# Minibinder variants against a Clostridium PD-(D/E)XK nuclease superfamily protein

The target was a PD-(D/E)XK nuclease superfamily protein from Clostridium, possibly a single domain of it. Its binding site lay mostly on beta strands and adjoining loops, where aliphatic and aromatic side chains were accompanied by several charged ones.

Target sequence: MLVSKVLGITYKNFKYIIDMKIWRGENYHEAGLKQLCDYLDIHDLDKGYLLIFSFNKNKEFKEERVNVQDKDIFQVYV

The binder was a 74-residue minibinder with three helices.

Starting binder sequence: QIKRISRELASAFKELKANMGDEKAEERLEKEIFNLTGKLIREYPKEVLKMPNLPADTMEEALKQPAKNLIKLL

Predicted structure:
């Protein structure tokens, strides 16, 4: 079961979907990406954003861009 | 009000670290952290995301600042 929160933000006719998740390992993360992509499909969007909370890792800012199911996901680690 | 929410968020992070291993506490605190973070982003977009005139590609920059602020709190 994935614990997450999805935010929909509309700004000047642009729609952004931001998801929030805890880092719990690779399989959990992959499942979370698939879940976000399914949600993006519902909203007919090609880009999504993921905020990842990593409590047991280095507290340096980290960002990644990944492609999943033809979606462009920008993810940021906290 | 942003300052109060940020303090609650920092407190929730601290409590989560203290209760690692307690699945019930972890789930509760994770939801609280997500709700507080979402509240900052949704209710105070100008202060948190600095979105007065953003083109589509700047959401990446807008998201970076809340993440950097959260790192400082932790």
């Amino acid at each position: 079961m994935l614990v997450s929160k999805v935010l929909g933000i509309t700004y000047k006719n642009f729609k952004y979907i931001i998801d929030m998740k805890i880092w719990r390992g690779e399989n959990y993360h992959e499942a979370g990406l698939k879940q976000l992509c399914d949600y993006l499909d519902i909203h007919d969007l090609d880009k999504g954003y993921l905020l990842i909370f990593s409590f047991n890792k280095n507290k340096e800012f980290k960002e990644e861009r990944v492609n999943v199911q033809d979606k462009d996901i920008f993810q940021v680690y906290v | 009000q942003i300052k109060r929410i940020s303090r609650e968020l920092a407190s929730a992070f601290k409590e989560l670290k203290a209760n690692m291993g307690d699945e019930k506490a972890e789930e509760r605190l994770e939801k609280e952290i997500f709700n507080l973070t979402g509240k900052l982003i949704r209710e105070y977009p100008k202060e948190v995301l600095k979105m007065p005139n953003l083109p589509a590609d700047t959401m990446e920059e807008a998201l970076k600042q809340p993440a950097k602020n959260l790192i400082k709190l932790l």

All structures and outcomes were computed rather than measured, with each change judged by how a structure predictor rated the interface. Every candidate was made from and compared with the template, meaning the best design up to that point.

## Polar contacts and nearby packing on the three helices

The first candidate combined Asn53 to Glu, in the binder loop before helix 3, with Glu60 to Asn, in that helix, and was disfavored by the calculation. Asn53 had hydrogen-bonded to target Lys12, while Glu60 had formed a salt bridge with target Arg65 and rested against Phe74. A shorter, neutral Asn cannot make that bridge, but the candidate could not be placed reliably, and either substitution may have been responsible.

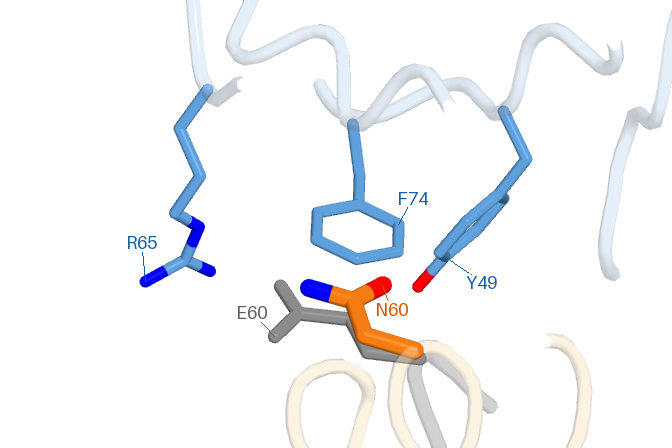
Binder Glu60 to Asn, with the old side chain in gray, the new one in orange, and target Tyr49, Arg65 and Phe74 in blue. Throughout, dashed lines are the polar contacts of just the one model drawn; the discussion ignores those that don't recur across predictions.

Glu30 to Asp in binder helix 2, together with Met59 to Val in helix 3, was strongly disfavored. In the template, Glu30 lay against target Ile22 and paired with Arg24, and Met59 touched target Tyr16 and Tyr49. Both replacements were shorter and may have fallen short of these partners, though no dependable model of the complex emerged.

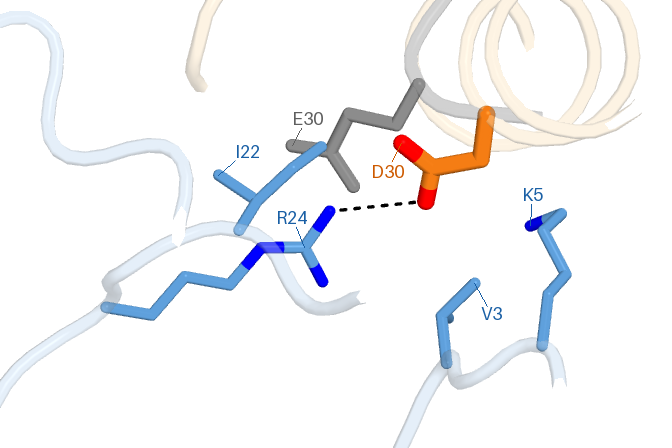
Binder Glu30 to Asp, with target Val3, Lys5, Ile22 and Arg24.

Glu30 to Asp was then tried alone, and the calculation again disfavored it heavily. The binder's placement remained uncertain. Asp keeps the charge of Glu with one methylene fewer, so the likely problem was reduced reach toward target Ile22 and Arg24, or Asp's poorer fit in a helix. Since this substitution sufficed for a large loss, the effect of Val59 stayed unknown.

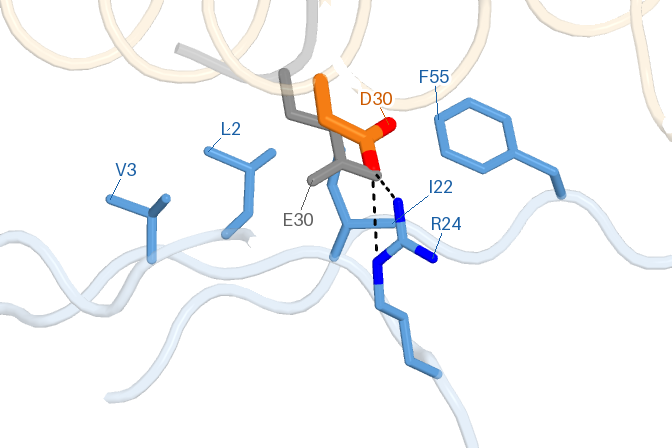
Binder Glu30 to Asp, with target Leu2, Val3, Ile22, Arg24 and Phe55.

Pairing Leu16 to Met, in binder helix 1, with Glu30 to Gln made little difference to the calculation, and the template was retained. Met16 touched target Phe55 as Leu had. Gln30 gave up the salt bridge to target Arg24 but kept Ile22 and picked up Val3, which binder Phe34 lost. Length therefore seemed to matter more than charge at position 30, unless Met16 masked a cost.

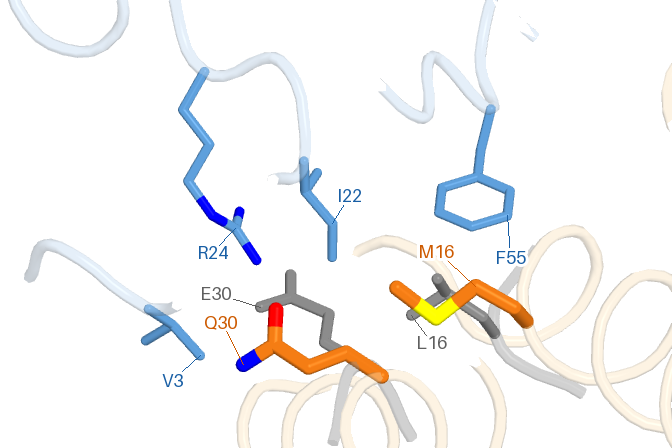
Binder Glu30 to Gln and Leu16 to Met, with target Val3, Ile22, Arg24 and Phe55.

A candidate carrying Ala56 to Trp, in the binder loop, and Met59 to Leu was disfavored. Ala56 had only grazed target Tyr16 and Tyr49, the rings on which Met59 rested. A bulky indole may have crowded that spot, or branched Leu may have fitted less well than flexible Met. The predicted complex was too uncertain to tell.

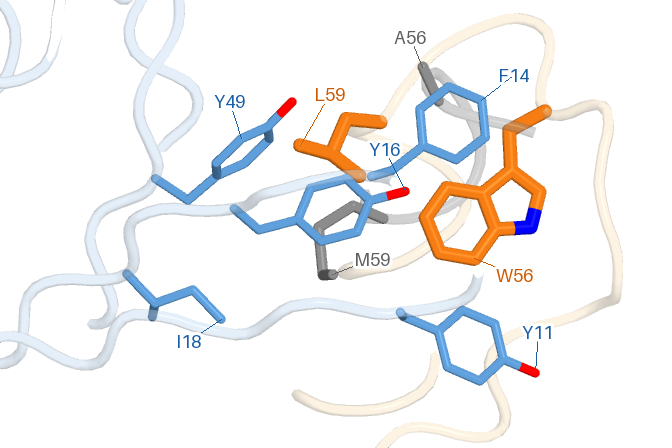
Binder Met59 to Leu and Ala56 to Trp, with target Tyr11, Phe14, Tyr16, Ile18 and Tyr49.

With Phe13 to Asp in binder helix 1 and Glu60 to Tyr, the design was disfavored by the calculation. No trustworthy arrangement was found. Asp put a charge where Phe13 had met target Phe53 and Phe55, and Tyr removed the charge that had paired with target Arg65. Either mismatch could account for the result.

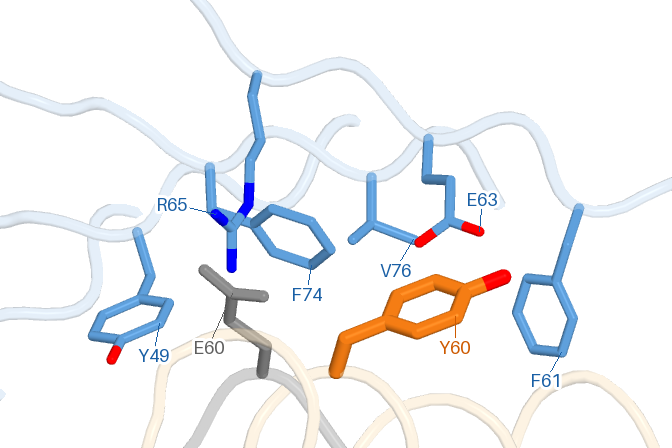
Binder Glu60 to Tyr, with target Tyr49, Phe61, Glu63, Arg65, Phe74 and Val76.

Glu60 to Val and Leu70 to Ile, both in binder helix 3, were disfavored as a pair. The new contacts could not be read with confidence. Val could not bridge to target Arg65, and Ile reshaped a side chain that had lain on target Phe53 and Val78. Every replacement of Glu60 had now accompanied a loss, suggesting that the acid was useful, although it was never changed alone.

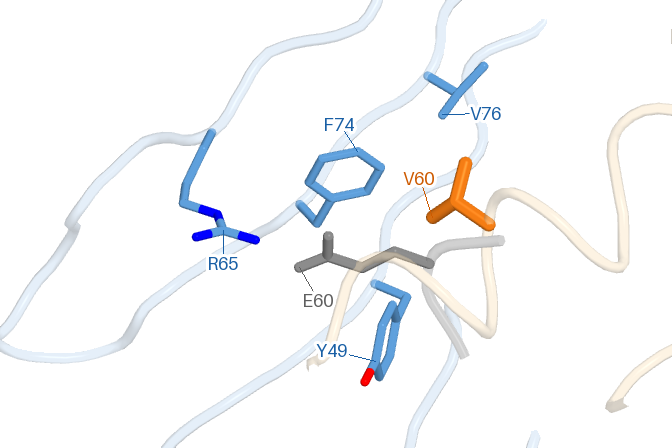
Binder Glu60 to Val, with target Tyr49, Arg65, Phe74 and Val76.

Binder Leu16 to Val, a single substitution, was disfavored, leaving the starting design as the template. Both Leu and Met had reached target Phe55 from here. Val is shorter and less suited to a helix, so it plausibly weakened that packing, but there was no reliable structure to confirm this.

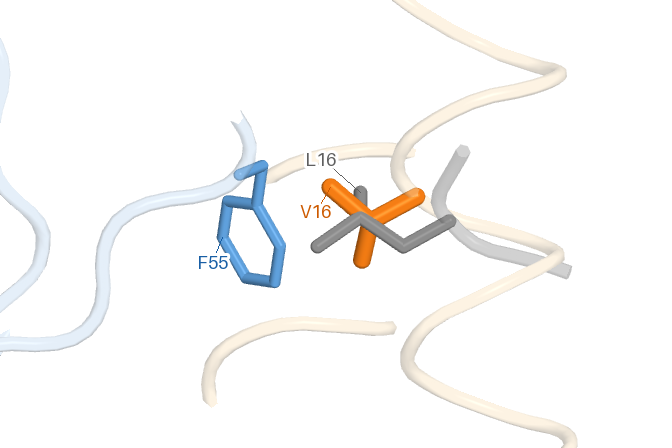
Binder Leu16 to Val, with target Phe55.

## Helices 2 and 3 along the target's strands

Glu26 to Arg, in binder helix 2, was favored by the calculation and entered the template. Glu26 had formed a salt bridge with target Arg24, whereas Arg26 made no consistent contact. A backbone hydrogen bond from binder Leu74 to target Lys59 also disappeared. These contacts did not explain the gain.

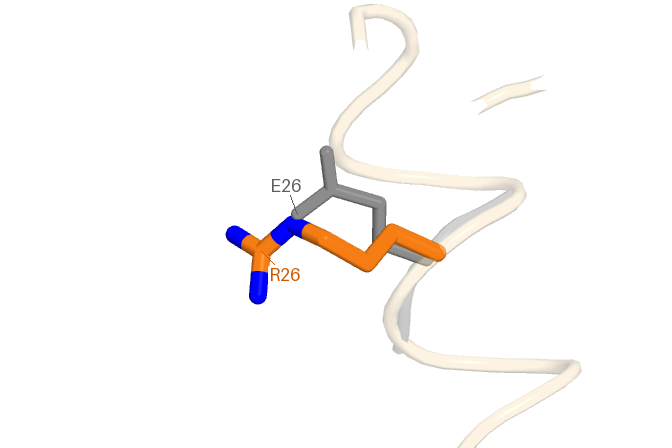
Binder Glu26 to Arg, with the old binder overlaid on the new pose and no target residue near enough to draw.

When Ala67 to Gly was introduced into binder helix 3, the calculation strongly disfavored it. The Ala methyl group had touched target Val76, and without it the binder had no well-defined placement. Gly probably left a gap in the packing, loosened the helix, or both.

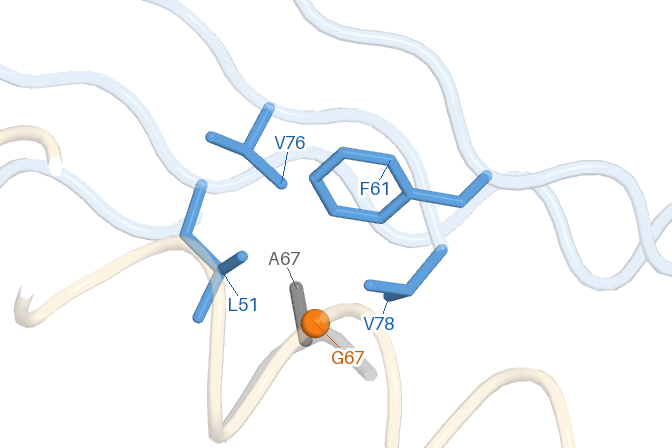
Binder Ala67 to Gly, with target Leu51, Phe61, Val76 and Val78.

Pro45 to Phe, in binder helix 2, was strongly favored and was carried forward. Pro had scarcely reached target Ile9, but Phe lay against Ile9, Tyr11 and Tyr16. Among other shifts, binder Arg42 regained a hydrogen bond to the backbone of target Gly8, and binder Ile33 lost contact with target Phe55. The ring appeared to cover an underused hydrophobic patch, and removing proline may also have eased the helix.

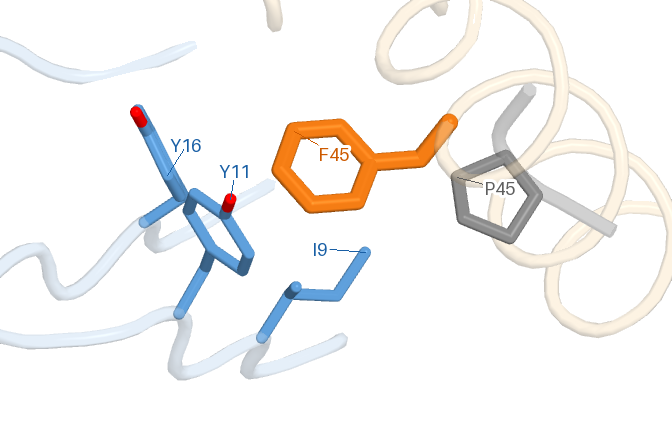
Binder Pro45 to Phe, with target Ile9, Tyr11 and Tyr16 and the old binder overlaid on the new pose.

At the same position, Phe45 to Leu was disfavored. Leu still met target Ile9 and Tyr16 but no longer reached Tyr11, and binder Met59 lost its contact with Ile9. The patch thus seemed to call for the breadth of an aromatic ring as well as hydrophobicity. The template kept Phe45.

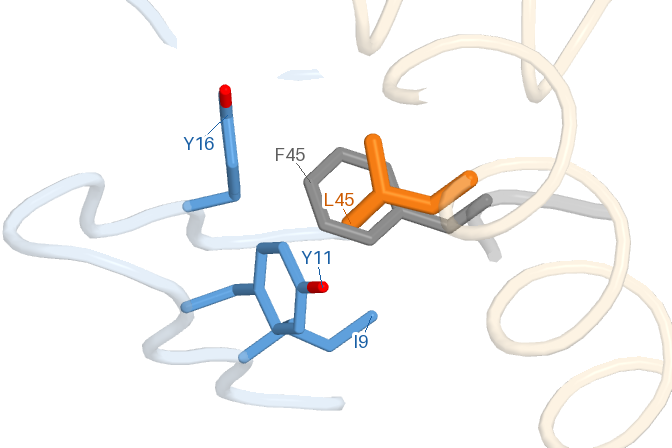
Binder Phe45 to Leu, with target Ile9, Tyr11 and Tyr16.

## The surface around target Phe53

The next candidate joined Phe13 to Met, in binder helix 1, with Thr37 to Gly, in helix 2. The calculation favored it, and it became the template. By this stage Phe13 only brushed target Phe53 and Phe55, whereas Met13 settled against both and Val78. Thr37 had contacted target Met20 and Phe53, but Gly37 hardly reached Met20. Binder Leu9 gained contact with Phe53, while binder Asn35 lost its hydrogen bond to target Lys5. Flexible Met and the room left by Gly may have allowed better packing around Phe53, but neither could be credited alone.

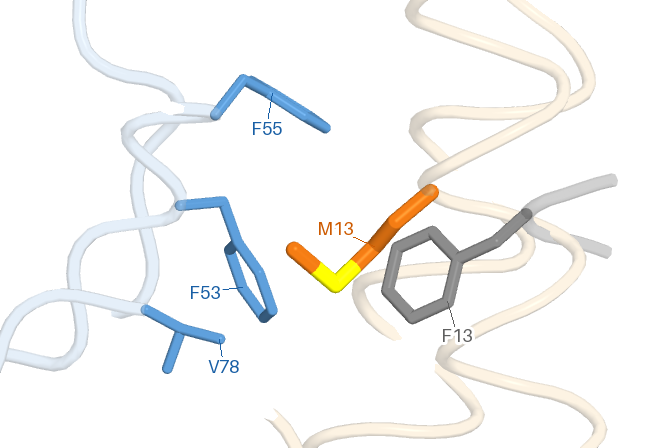
Binder Phe13 to Met, with target Phe53, Phe55 and Val78.

## Helix 3 and the margins of the interface

Thr58 to Pro and Lys64 to Arg, both in binder helix 3, were favored together, and both were kept. Pro58 gave up a hydrogen bond to target Tyr16 and only skimmed that residue. Arg64 preserved the contact with target Phe61 and the salt bridge to Glu63, but left Phe74 and came near the like-charged Arg65. The contacts offered no clear reason for the gain, although proline often suits the start of a helix.

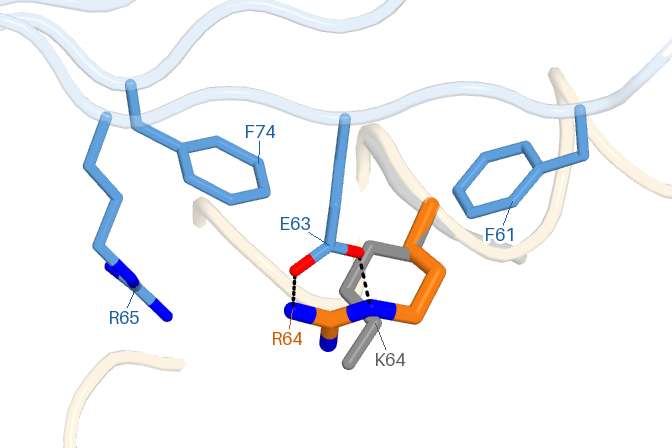
Binder Lys64 to Arg, with target Phe61, Glu63, Arg65 and Phe74.

Glu27 to Lys, in binder helix 2, was neither favored nor disfavored and was not adopted. Neither side chain engaged the target consistently, which probably explains why reversing the charge mattered so little.

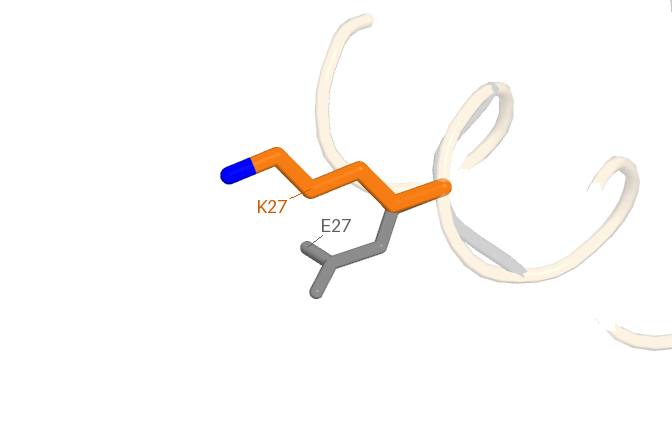
Binder Glu27 to Lys, with no target residue near enough to draw.

Combining Met59 to Arg with Ala67 to Ile in binder helix 3 gave a candidate that was heavily disfavored. Arg59 stayed against target Tyr16 and Tyr49 and added hydrogen bonds, but lost Met's contacts with Ile9 and Ile18. Ile67 touched target Leu51, Phe61, Val76 and Val78, where Ala in this template met only Phe61. Elsewhere, binder Leu9 left target Phe53, and binder Ile41 moved from target Leu7 to Tyr16 and Ile18. A charge in a hydrophobic patch, or extra bulk beneath the helix, may have displaced the binder despite the new contacts.

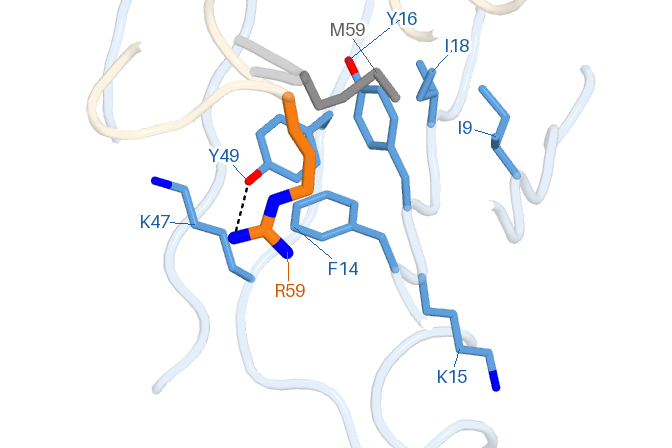
Binder Met59 to Arg, with target residues including Ile9, Tyr16, Ile18, Lys47 and Tyr49.

Leu49 to Ala, in binder helix 2, came with Arg64 to Lys, and the calculation disfavored the combination. Ala49 still touched target Tyr11, though with a smaller side chain. Lys64 lay against target Phe61 and Phe74 without the salt bridge to Glu63. Thinner packing or the missing bridge could have been the cost, but Lys had made that bridge in earlier templates, so the bridge did not require Arg.

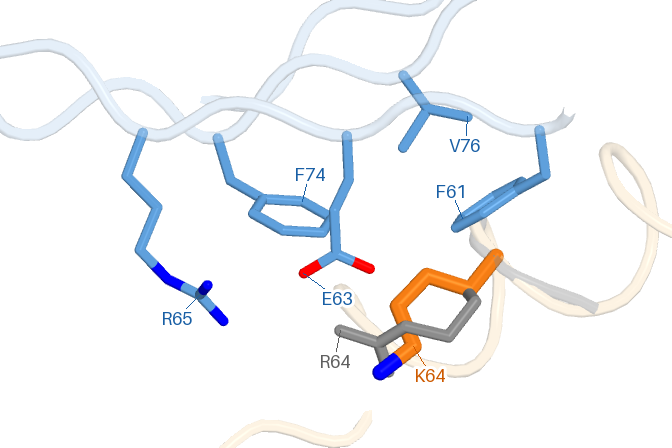
Binder Arg64 to Lys, with target Phe61, Glu63, Arg65, Phe74 and Val76.

Leu74 to Ser, at the binder's C terminus, left the calculation essentially indifferent, and Leu was retained. Both residues made a backbone hydrogen bond to target Lys59, an interaction that presumably depended little on the binder's side chain.

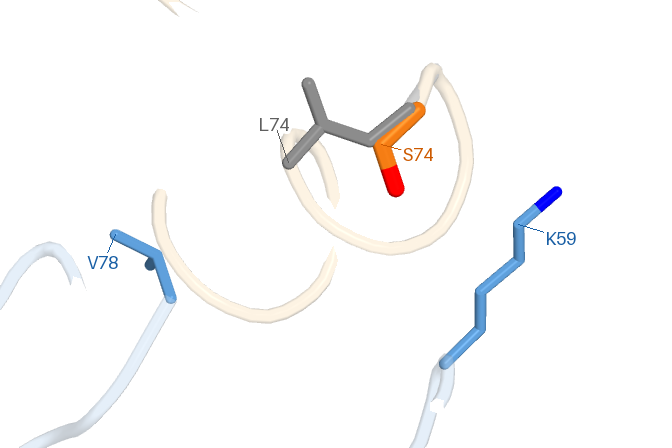
Binder Leu74 to Ser, with target Lys59 and Val78.

## The interface as a whole

The best design overall carried Phe13 to Met, Glu26 to Arg, Thr37 to Gly, Pro45 to Phe, Thr58 to Pro and Lys64 to Arg. It was strongly favored over the start, and its interface was predicted with confidence.

Final binder sequence: QIKRISRELASAMKELKANMGDEKARERLEKEIFNLGGKLIREYFKEVLKMPNLPADPMEEALRQPAKNLIKLL

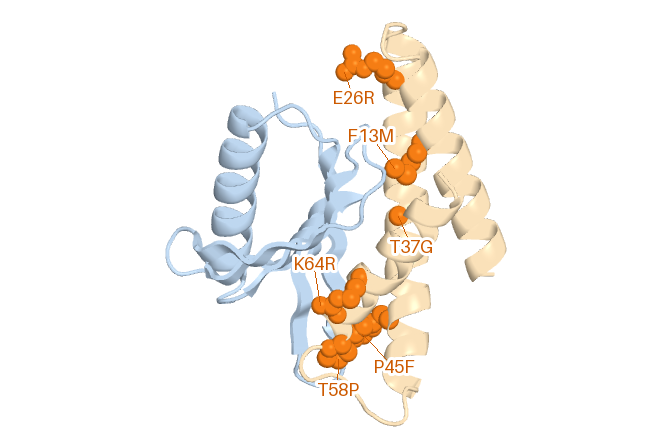
The whole final complex, with the target in pale blue, the binder in pale orange, and side chains that differ from the start as orange spheres.

The predictions favored a binder that covered the target's strands with well-fitted hydrophobic side chains. The clearest preference was for an aromatic ring at binder position 45, spanning target Ile9, Tyr11 and Tyr16, with binder Leu49 and Met59 on the same patch. Around target Phe53 and Phe55, the favored design used Met13, introduced along with Gly37, and Leu16, where Met also seemed acceptable. Binder Phe34 and Leu63 packed broadly but were never varied.

Among polar positions, the predictions supported a side chain of Glu or Gln length at binder position 30. Less certainly, because the evidence came from paired substitutions, they favored Glu60 opposite target Lys47 and Arg65, and Arg64 opposite target Glu63. Arg was preferred to Glu at binder position 26 for no evident reason.

The single substitutions that the predictions argued against all shortened a contacting binder side chain: Val at 16, Asp at 30, Leu at 45 and Gly at 67. Paired substitutions also cautioned against a charge at hydrophobic positions 13 and 59, and against added bulk at 56 and 67, where Ala remained the favored residue.